# Designing a minibinder for an iron-sulfur cluster assembly accessory protein

Target sequence: MLEVTEIAAQKVKEVMVSQNQENSYLRLYIAGFGCGGPNFGMALDESKTAEDDVYEAHGITVVVEKNLAPYLEGAVLNYVESEYGSGFQLKTPNQPDCSGGCSSCGS

Starting binder sequence: SNYYYFFFFDIFRLKNYKLSIILQERGGEEYVLVTLFRRRGGKWEKEKSFRYKYDKKKKSFKDIIKYYKKEFKKFVLKQ

This is the structural model for those sequences.
């Protein structure tokens, strides 16, 4: 199960307010596959399906595609400061490394 | 270590489309992931997604976001 830190959840709520999406879910999805497994994405969504696992964390509802869920086992979504500004960090302890690059993997 | 960094949250929505822009870092390399969604039957479906190496020497991530927001708006309003 994905853990969401309290600060990360707070920052998600701030984005929801700024986008007028206070009723939305935080959706994690597979944007594509690279050499080391899936490329994750996050978005706000108003809907869920039978293909989703649904979690509540610190006052937000998190929706994870079922086919993504095994990759998020033991993972932590945090909010961090970086040279690019403040942003989210997903740490996944069980993901394989992509050492060869993905130039041949898709568009 | 396996770390994925999502340096967003600038999700932009217009009509039946939305755009997600993510900066990812894996194995010491940085990538931009851009995903266009289209709403069909009350559900968001991935319409197009692409990922490319980020060269921070050429353009800041904030400038990349501004560029894709502008192109997204132009694309949607032409539909």
């Amino acid at each position: 199960m994905l853990e969401v830190t309290e600060i990360a959840a707070q920052k998600v709520k701030e984005v929801m307010v700024s986008q007028n999406q206070e009723n939305s879910y935080l959706r994690l999805y597979i944007a594509g596959f690279g050499c080391g497994g899936p490329n994750f994405g996050m978005a706000l969504d108003e809907s869920k399906t039978a293909e989703d696992d649904v979690y509540e964390a610190h006052g937000i509802t998190v929706v994870v595609e079922k086919n993504l869920a095994p990759y998020l086992e033991g993972a932590v979504l945090n909010y961090v400061e970086s040279e690019y500004g403040s942003g989210f960090q997903l740490k996944t302890p069980n993901q394989p490394d992509c050492s060869g690059g993905c130039s041949s993997c898709g568009s | 270590s396996n770390y994925y960094y999502f340096f967003f949250f600038d999700i932009f929505r217009l009509k039946n489309y939305k755009l997600s822009i993510i900066l990812q870092e894996r194995g010491g390399e940085e990538y931009v992931l851009v995903t266009l969604f289209r709403r069909r039957g009350g559900k968001w479906e991935k319409e197009k997604s692409f990922r490319y190496k980020y060269d921070k020497k050429k353009k800041s991530f904030k400038d990349i976001i501004k560029y894709y927001k502008k192109e997204f708006k132009k694309f949607v309003l032409k539909q």

The target is an iron-sulfur cluster assembly accessory protein from Eubacteriales, possibly one domain of it. The 79-residue binder meets it with four strands. The first pairs with the backbone of target F88, L90 and T92, while the others reach across target Y29, A31 and the stretch from N39 to E46.

All structures and outcomes here are computed rather than measured, so read every effect on binding as a prediction. Each step makes one or more swaps in the parent sequence, the best design so far, and is compared with it. Residues belong to the binder unless marked as the target's.

Step 1. What happens with Y4→Q in the first strand and W44→L in the fourth? Result: The pair comes out far ahead in the prediction and is carried forward. Y4 lies against target F40 and T92, whereas Q4 hydrogen-bonds to the backbone of target P38 and F40, keeping the strand pairing with target L90. Its amide plausibly suits these exposed backbone groups. L44 still rests on target D45 but loses the tryptophan's hydrogen bond to target E46. Neither swap can be credited alone.

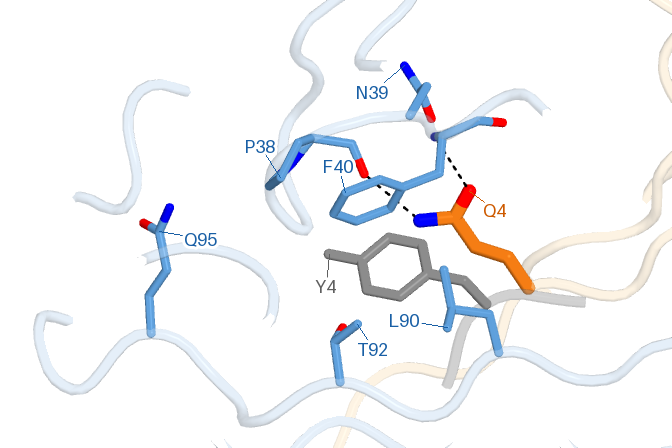
Y4→Q near target P38, F40, L90 and T92, with the old side chain gray, the new one orange and target residues blue. In every panel, a dashed line is a polar contact in that particular model; some don't hold up in repeat predictions, and the text doesn't count them.

Step 2. How do S1→L, K18→L and G28→Q fare together? Result: They are strongly disfavored by the calculation, and the parent sequence stays. In the second strand, K18 hydrogen-bonds to the backbone of target L44 and forms a salt bridge with target E46. Leucine's side chain can do neither, which may explain much of the loss. At the chain's start, L1 contacts target P93 instead of K91, and loop position 28 has no lasting contact either way.

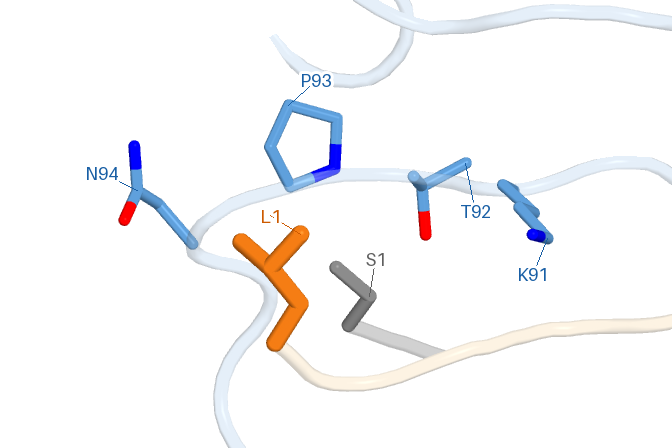
S1→L beside target K91, T92, P93 and N94.

Step 3. What follows from R26→Q in the second strand, with K43→R and K46→I in the fourth? Result: The combination is predicted to be advantageous and becomes the parent sequence. I46 exchanges a hydrogen bond to the backbone of target I30 for contact with target Y29, whose ring is a reasonable partner for a nonpolar side chain. R43 keeps the salt bridge to target E65 but not E51. Q26 gives up arginine's hydrogen bonds to target G36, P38 and N39. These mixed changes leave the source of the gain unclear.

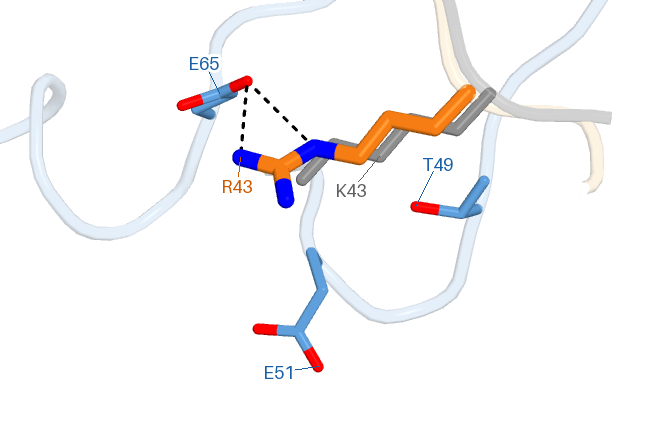
K43→R with target T49, E51 and E65.

Step 4. What do Q24→F, G27→K and L44→P do? Result: This variant is predicted to bind much more weakly and is dropped. In the second strand, F24 loses glutamine's hydrogen bond to the backbone of target F40 and only brushes target N39. K27 grazes target G36 from its loop. P44 still meets target D45, but proline lacks a backbone NH and generally fits strands poorly. Either the lost bond or a disturbed strand could be responsible.

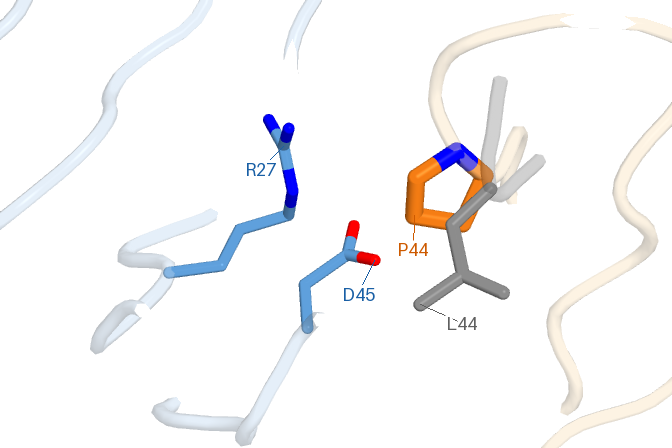
L44→P near target R27 and D45.

Step 5. What is the effect of L44→Y alone? Result: The swap is predicted to be severely damaging, so leucine stays. L44 sits against target D45, while tyrosine only skims target D45, E46 and S47. The salt bridge from R39 to target D45 also disappears. The larger, rigid ring seems to fit poorly beside this acidic stretch.

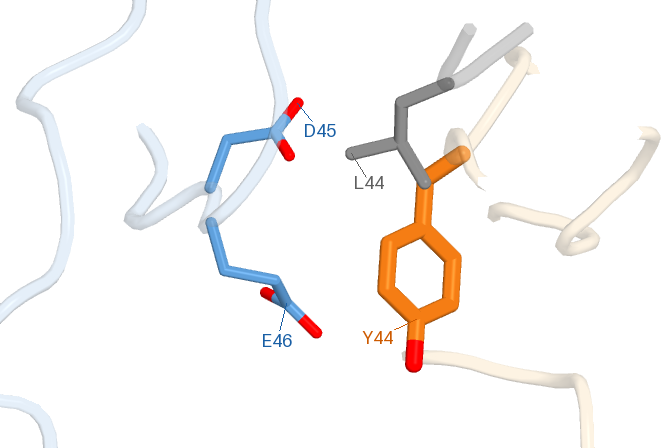
L44→Y beside target D45 and E46.

Step 6. How does the loop swap G27→R fare? Result: It is predicted to be tolerated, with essentially no change, and the parent sequence keeps glycine. Neither residue holds a contact with the target, so the added charge apparently finds no partner.

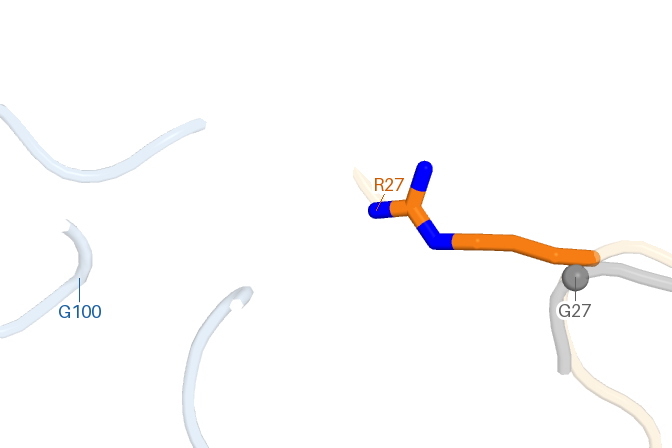
G27→R shown with target G100.

Step 7. What happens when R13→A accompanies L44→F? Result: The design falls far behind in the prediction and is set aside. In the first strand, alanine loses arginine's hydrogen bond and close contact with target Q21. F44, like tyrosine before it, makes only glancing contact around target D45, and R39 loses its salt bridges to target D45 and E46. The resemblance to step 5 casts suspicion on the ring, although A13 may add to the cost.

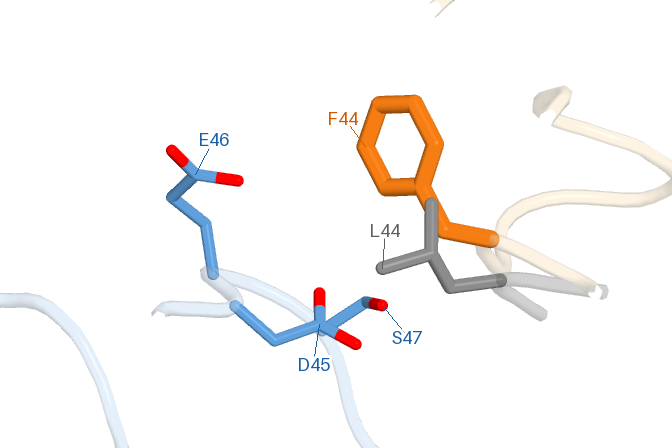
L44→F beside target D45, E46 and S47.

Step 8. What does Q4→S change? Result: Serine is disfavored by the calculation, and Q4 remains. Backbone pairing with target L90 survives, but the hydrogen bond to the backbone of target F40 goes, as does the fit against target N39 and F40. N2 also loses its pairing with target T92. Serine is polar too, but is probably too short to span the gap that glutamine bridges.

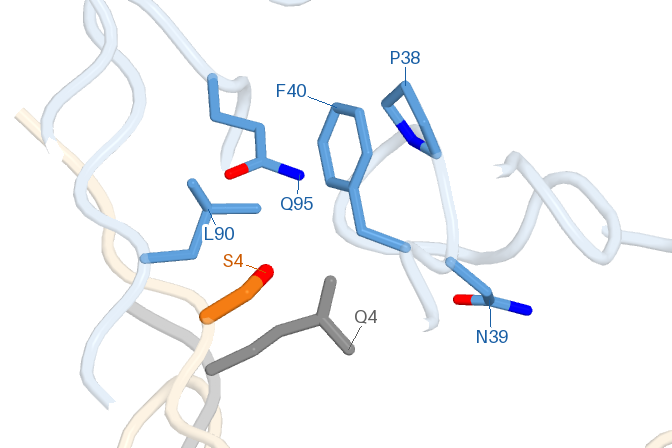
Q4→S near target P38, N39, F40 and L90.

Step 9. How does R51→Y in the fourth strand compare? Result: It comes out behind in the prediction and is not kept. Both side chains lie against target N39, and elsewhere F6 gains contact with target L90 and S49 a hydrogen bond to target A31. The contacts do not explain the decline.

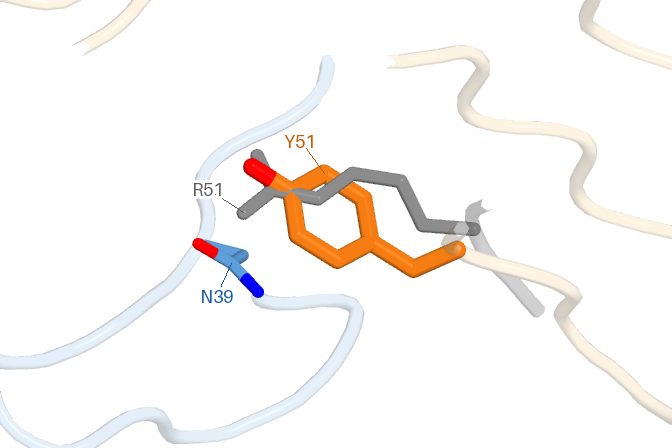
R51→Y beside target N39.

Step 10. What comes of F6→Y, I11→V and L44→V? Result: The variant is predicted to bind more weakly, leaving the parent sequence unchanged. In the first strand, Y6 stays among target F40, M42 and F88 and adds a hydrogen bond to the backbone of target F40, while Q4 stops resting on that residue. The shorter V11 loses contact with target L44. V44 still meets target D45, but salt bridges from K18 and R39 to the target are lost. An added hydrogen bond evidently need not offset losses elsewhere, though no single swap can be blamed.

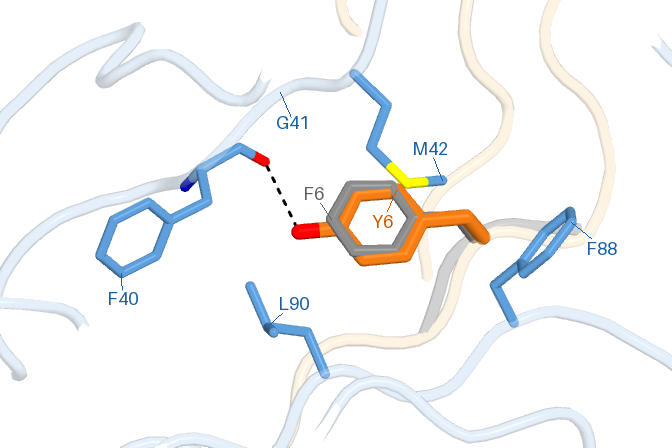
F6→Y among target F40, M42, F88 and L90.

Step 11. What happens with R43→K, a return to the starting residue? Result: The prediction is about level, and R43 stays. Lysine keeps the salt bridge to target E65, adds one to target E51 and loses contact with target T49. Either positive side chain seems to serve, which suggests that the gain in step 3 owes more to the other swaps made there.

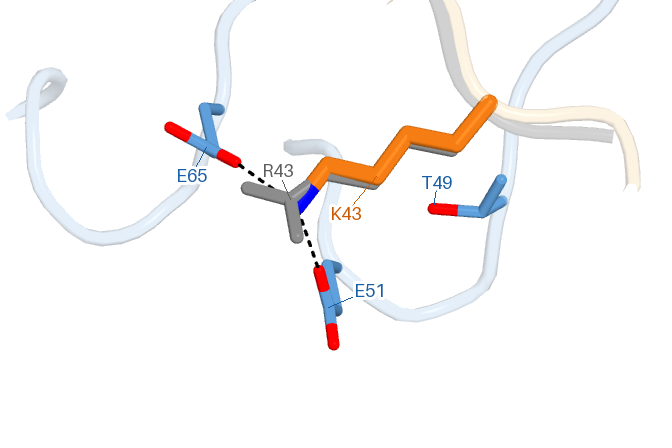
R43→K with target T49, E51 and E65.

Step 12. What does L33→I do in the third strand? Result: The calculation strongly disfavors it, so leucine is retained. L33 fits against target A31, whereas isoleucine only brushes target A31 and F40. Q4 also stops resting on target F40. The two side chains are equal in size, but isoleucine branches nearer the backbone, so shape probably matters here as well as nonpolar character.

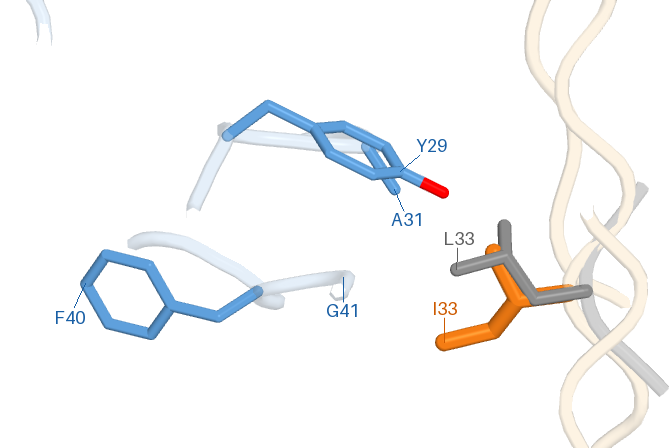
L33→I near target Y29, A31, F40 and G41.

Step 13. How do R13→S and F37→I fare? Result: Together they are predicted to be very damaging, and neither is kept. S13 no longer reaches target Q21. In the third strand, F37 spans target Y29 and A43, while isoleucine meets only target Y29. The binder also shifts on the target. Losing both a long polar side chain and a broad ring may loosen its seating, but their shares cannot be separated.

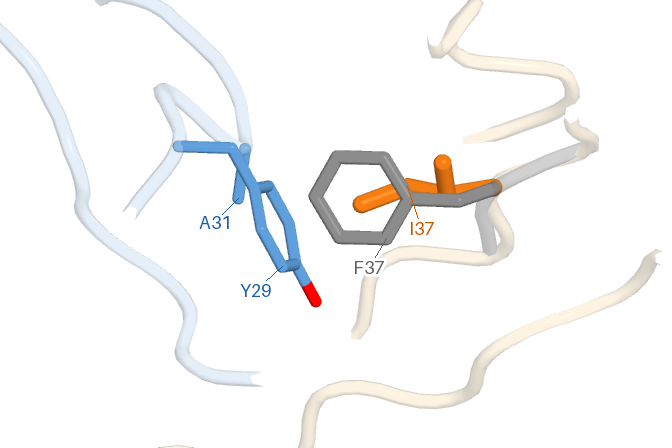
F37→I near target Y29 and A31, with the old binder laid onto the new pose.

Step 14. What follows from F6→L, F37→V and R43→I? Result: This set comes out behind in the prediction and is discarded. L6 loses contact with target M42 and F88, and its backbone pairs with target L90 instead of F88 as the binder shifts. N2 likewise moves from target T92 to N94, suggesting that the first strand slides along its partner. V37 loses target A43, and the uncharged I43 loses target T49 and E65. Any of these changes could contribute.

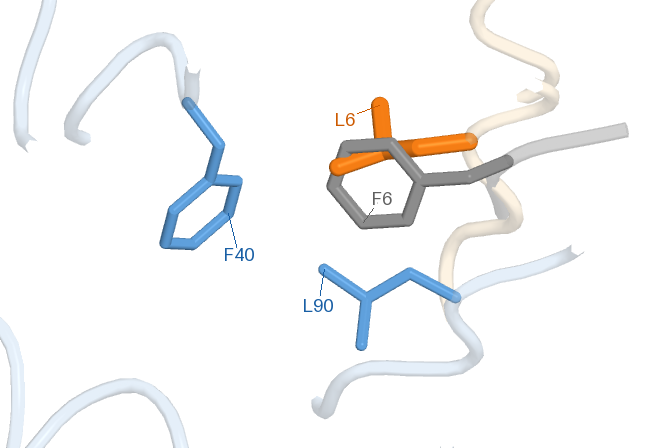
F6→L near target F40 and L90, with the old binder overlaid on the new pose.

Step 15. What is the effect of F7→Y and D10→K, both in the first strand? Result: The pair is favored by the calculation and joins the parent sequence. Either ring at position 7 only skims target S86 and G87. K10 replaces aspartate's hydrogen bond to target Q19 with a light touch. The contacts do not account for the gain. A more positive binder might suit this acidic target, but that is conjecture.

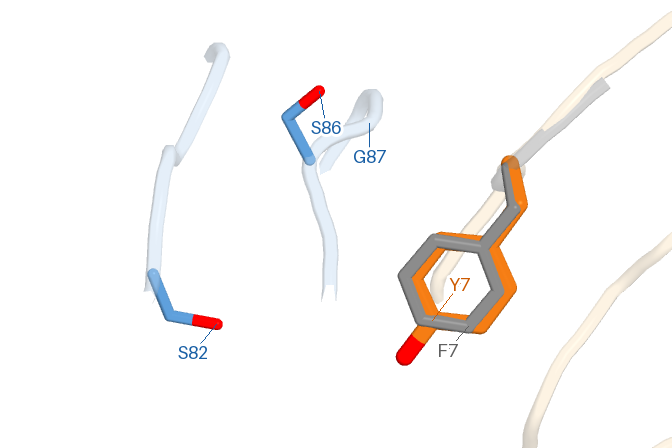
F7→Y near target S82, S86 and G87.

Step 16. What happens with L33→I, R39→E and R51→K? Result: Much weaker binding is predicted, and the parent sequence stands. I33 again makes only faint contact with target A31. In the same strand, E39 loses arginine's salt bridges to target D45 and E46 and its hydrogen bond to target S47, as expected for a charge reversal beside acidic residues. K51 preserves the hydrogen bond to target N39. Since L33→I is costly alone, any extra penalty from E39 is uncertain.

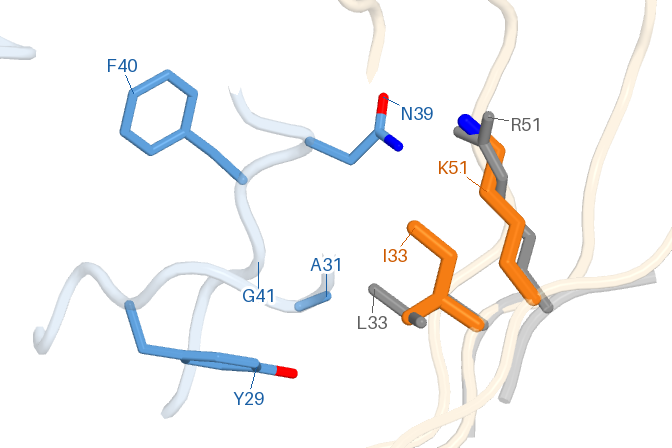
L33→I and R51→K with target Y29, A31, N39 and F40.

Step 17. How do Y5→V, F37→I and R43→Y compare with the parent sequence? Result: They land far behind in the prediction and are dropped. In the first strand, V5 touches target G87 and Q89 but loses tyrosine's contact with target V80 and hydrogen bond to target Q89. I37 scarcely reaches target Y29 and A43, and Y43 cannot form the salt bridge to target E65. Separate parts of the interface thin out at once, so the cause is unresolved.

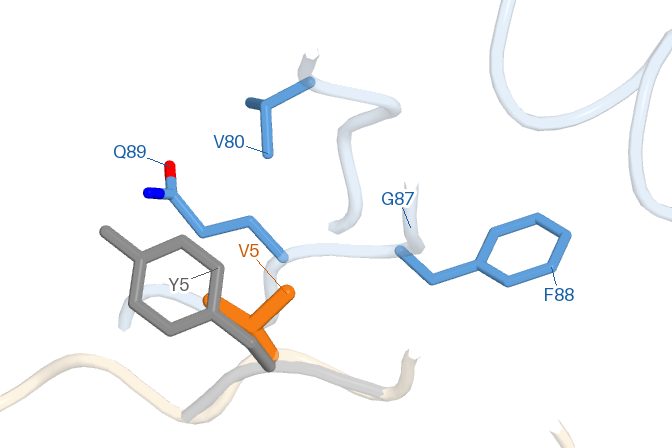
Y5→V near target V80, G87, F88 and Q89.

Step 18. What does I11→T do in the first strand? Result: The design is predicted to bind more tightly and becomes the parent sequence. Threonine keeps the backbone hydrogen bond to target Q19 and the contact with target L44, and adds a hydrogen bond to the latter's backbone. Position 11 no longer rests on target A43, but F9 now meets target A43 and L26. Threonine probably suits this spot because it retains a branched shape while offering a hydroxyl to the target's backbone.

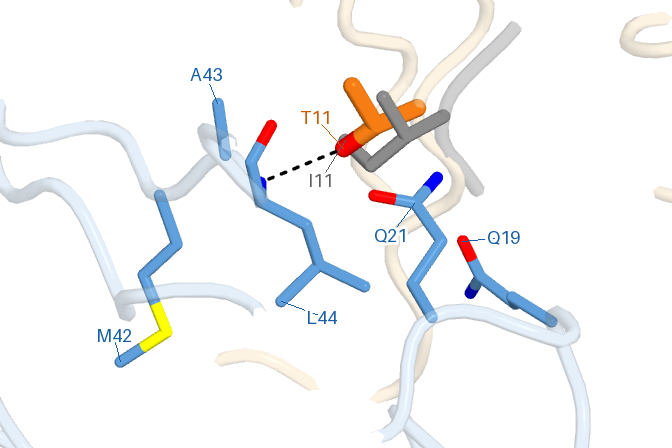
I11→T near target Q19, A43 and L44.

Step 19. What comes of Y5→I? Result: It is predicted to be tolerated, with no clear gain, so Y5 stays. Like valine in step 17, isoleucine lies against target G87 and Q89, giving up target V80 and the hydrogen bond to target Q89. Those tyrosine contacts therefore appear dispensable, which hints that positions 37 and 43 matter more in that earlier loss.

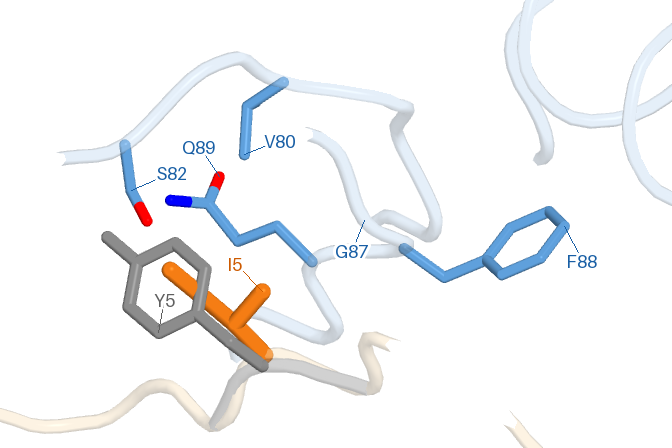
Y5→I near target V80, G87, F88 and Q89.

The best design overall comes from step 18 and carries Y4→Q, F7→Y, D10→K, I11→T, R26→Q, K43→R, W44→L and K46→I. It comes out far ahead of the start in the prediction, and its interface is modeled with confidence.

Final binder sequence: SNYQYFYFFKTFRLKNYKLSIILQEQGGEEYVLVTLFRRRGGRLEIEKSFRYKYDKKKKSFKDIIKYYKKEFKKFVLKQ

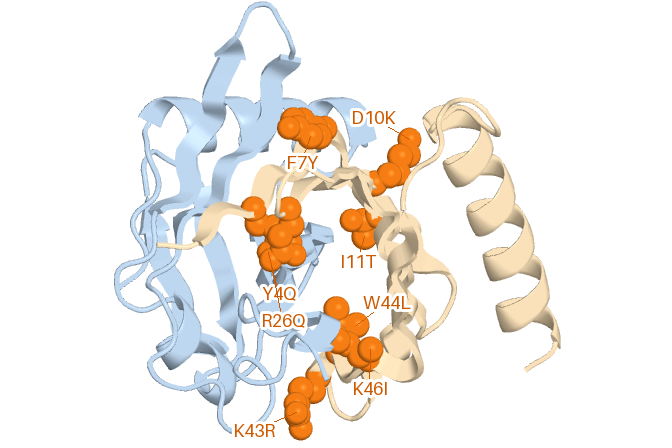
The whole final complex, with the target pale blue, the binder pale orange and side chains that differ from the start as orange spheres.

The predictions favor a binder whose first strand pairs with target F88, L90 and T92, with F6 and F9 covering the nonpolar surface around target M42 and F88. Beside these rings, they favor polar side chains that reach the target's backbone: glutamine over serine at position 4, and threonine over isoleucine at 11. K18, S20 and Q24 make similar bonds. In the third strand, leucine at 33 suits target A31, and phenylalanine at 37 appears to suit target Y29, though it is only replaced alongside other swaps.

Around the target's acidic D45, E46 and E65, the favored design has positive side chains at 13, 18, 39 and 43, with lysine or arginine serving at 43. The case for these charges rests on contacts and combined swaps. Single swaps favor leucine over tyrosine at 44 and arginine over tyrosine at 51, and show some freedom at 5 and 27. The predictions argue against aromatic rings at 44, isoleucine at 33 and a short side chain at 4 and, less directly, against smaller side chains at 37 or removing the positive charges that face the target's acidic residues.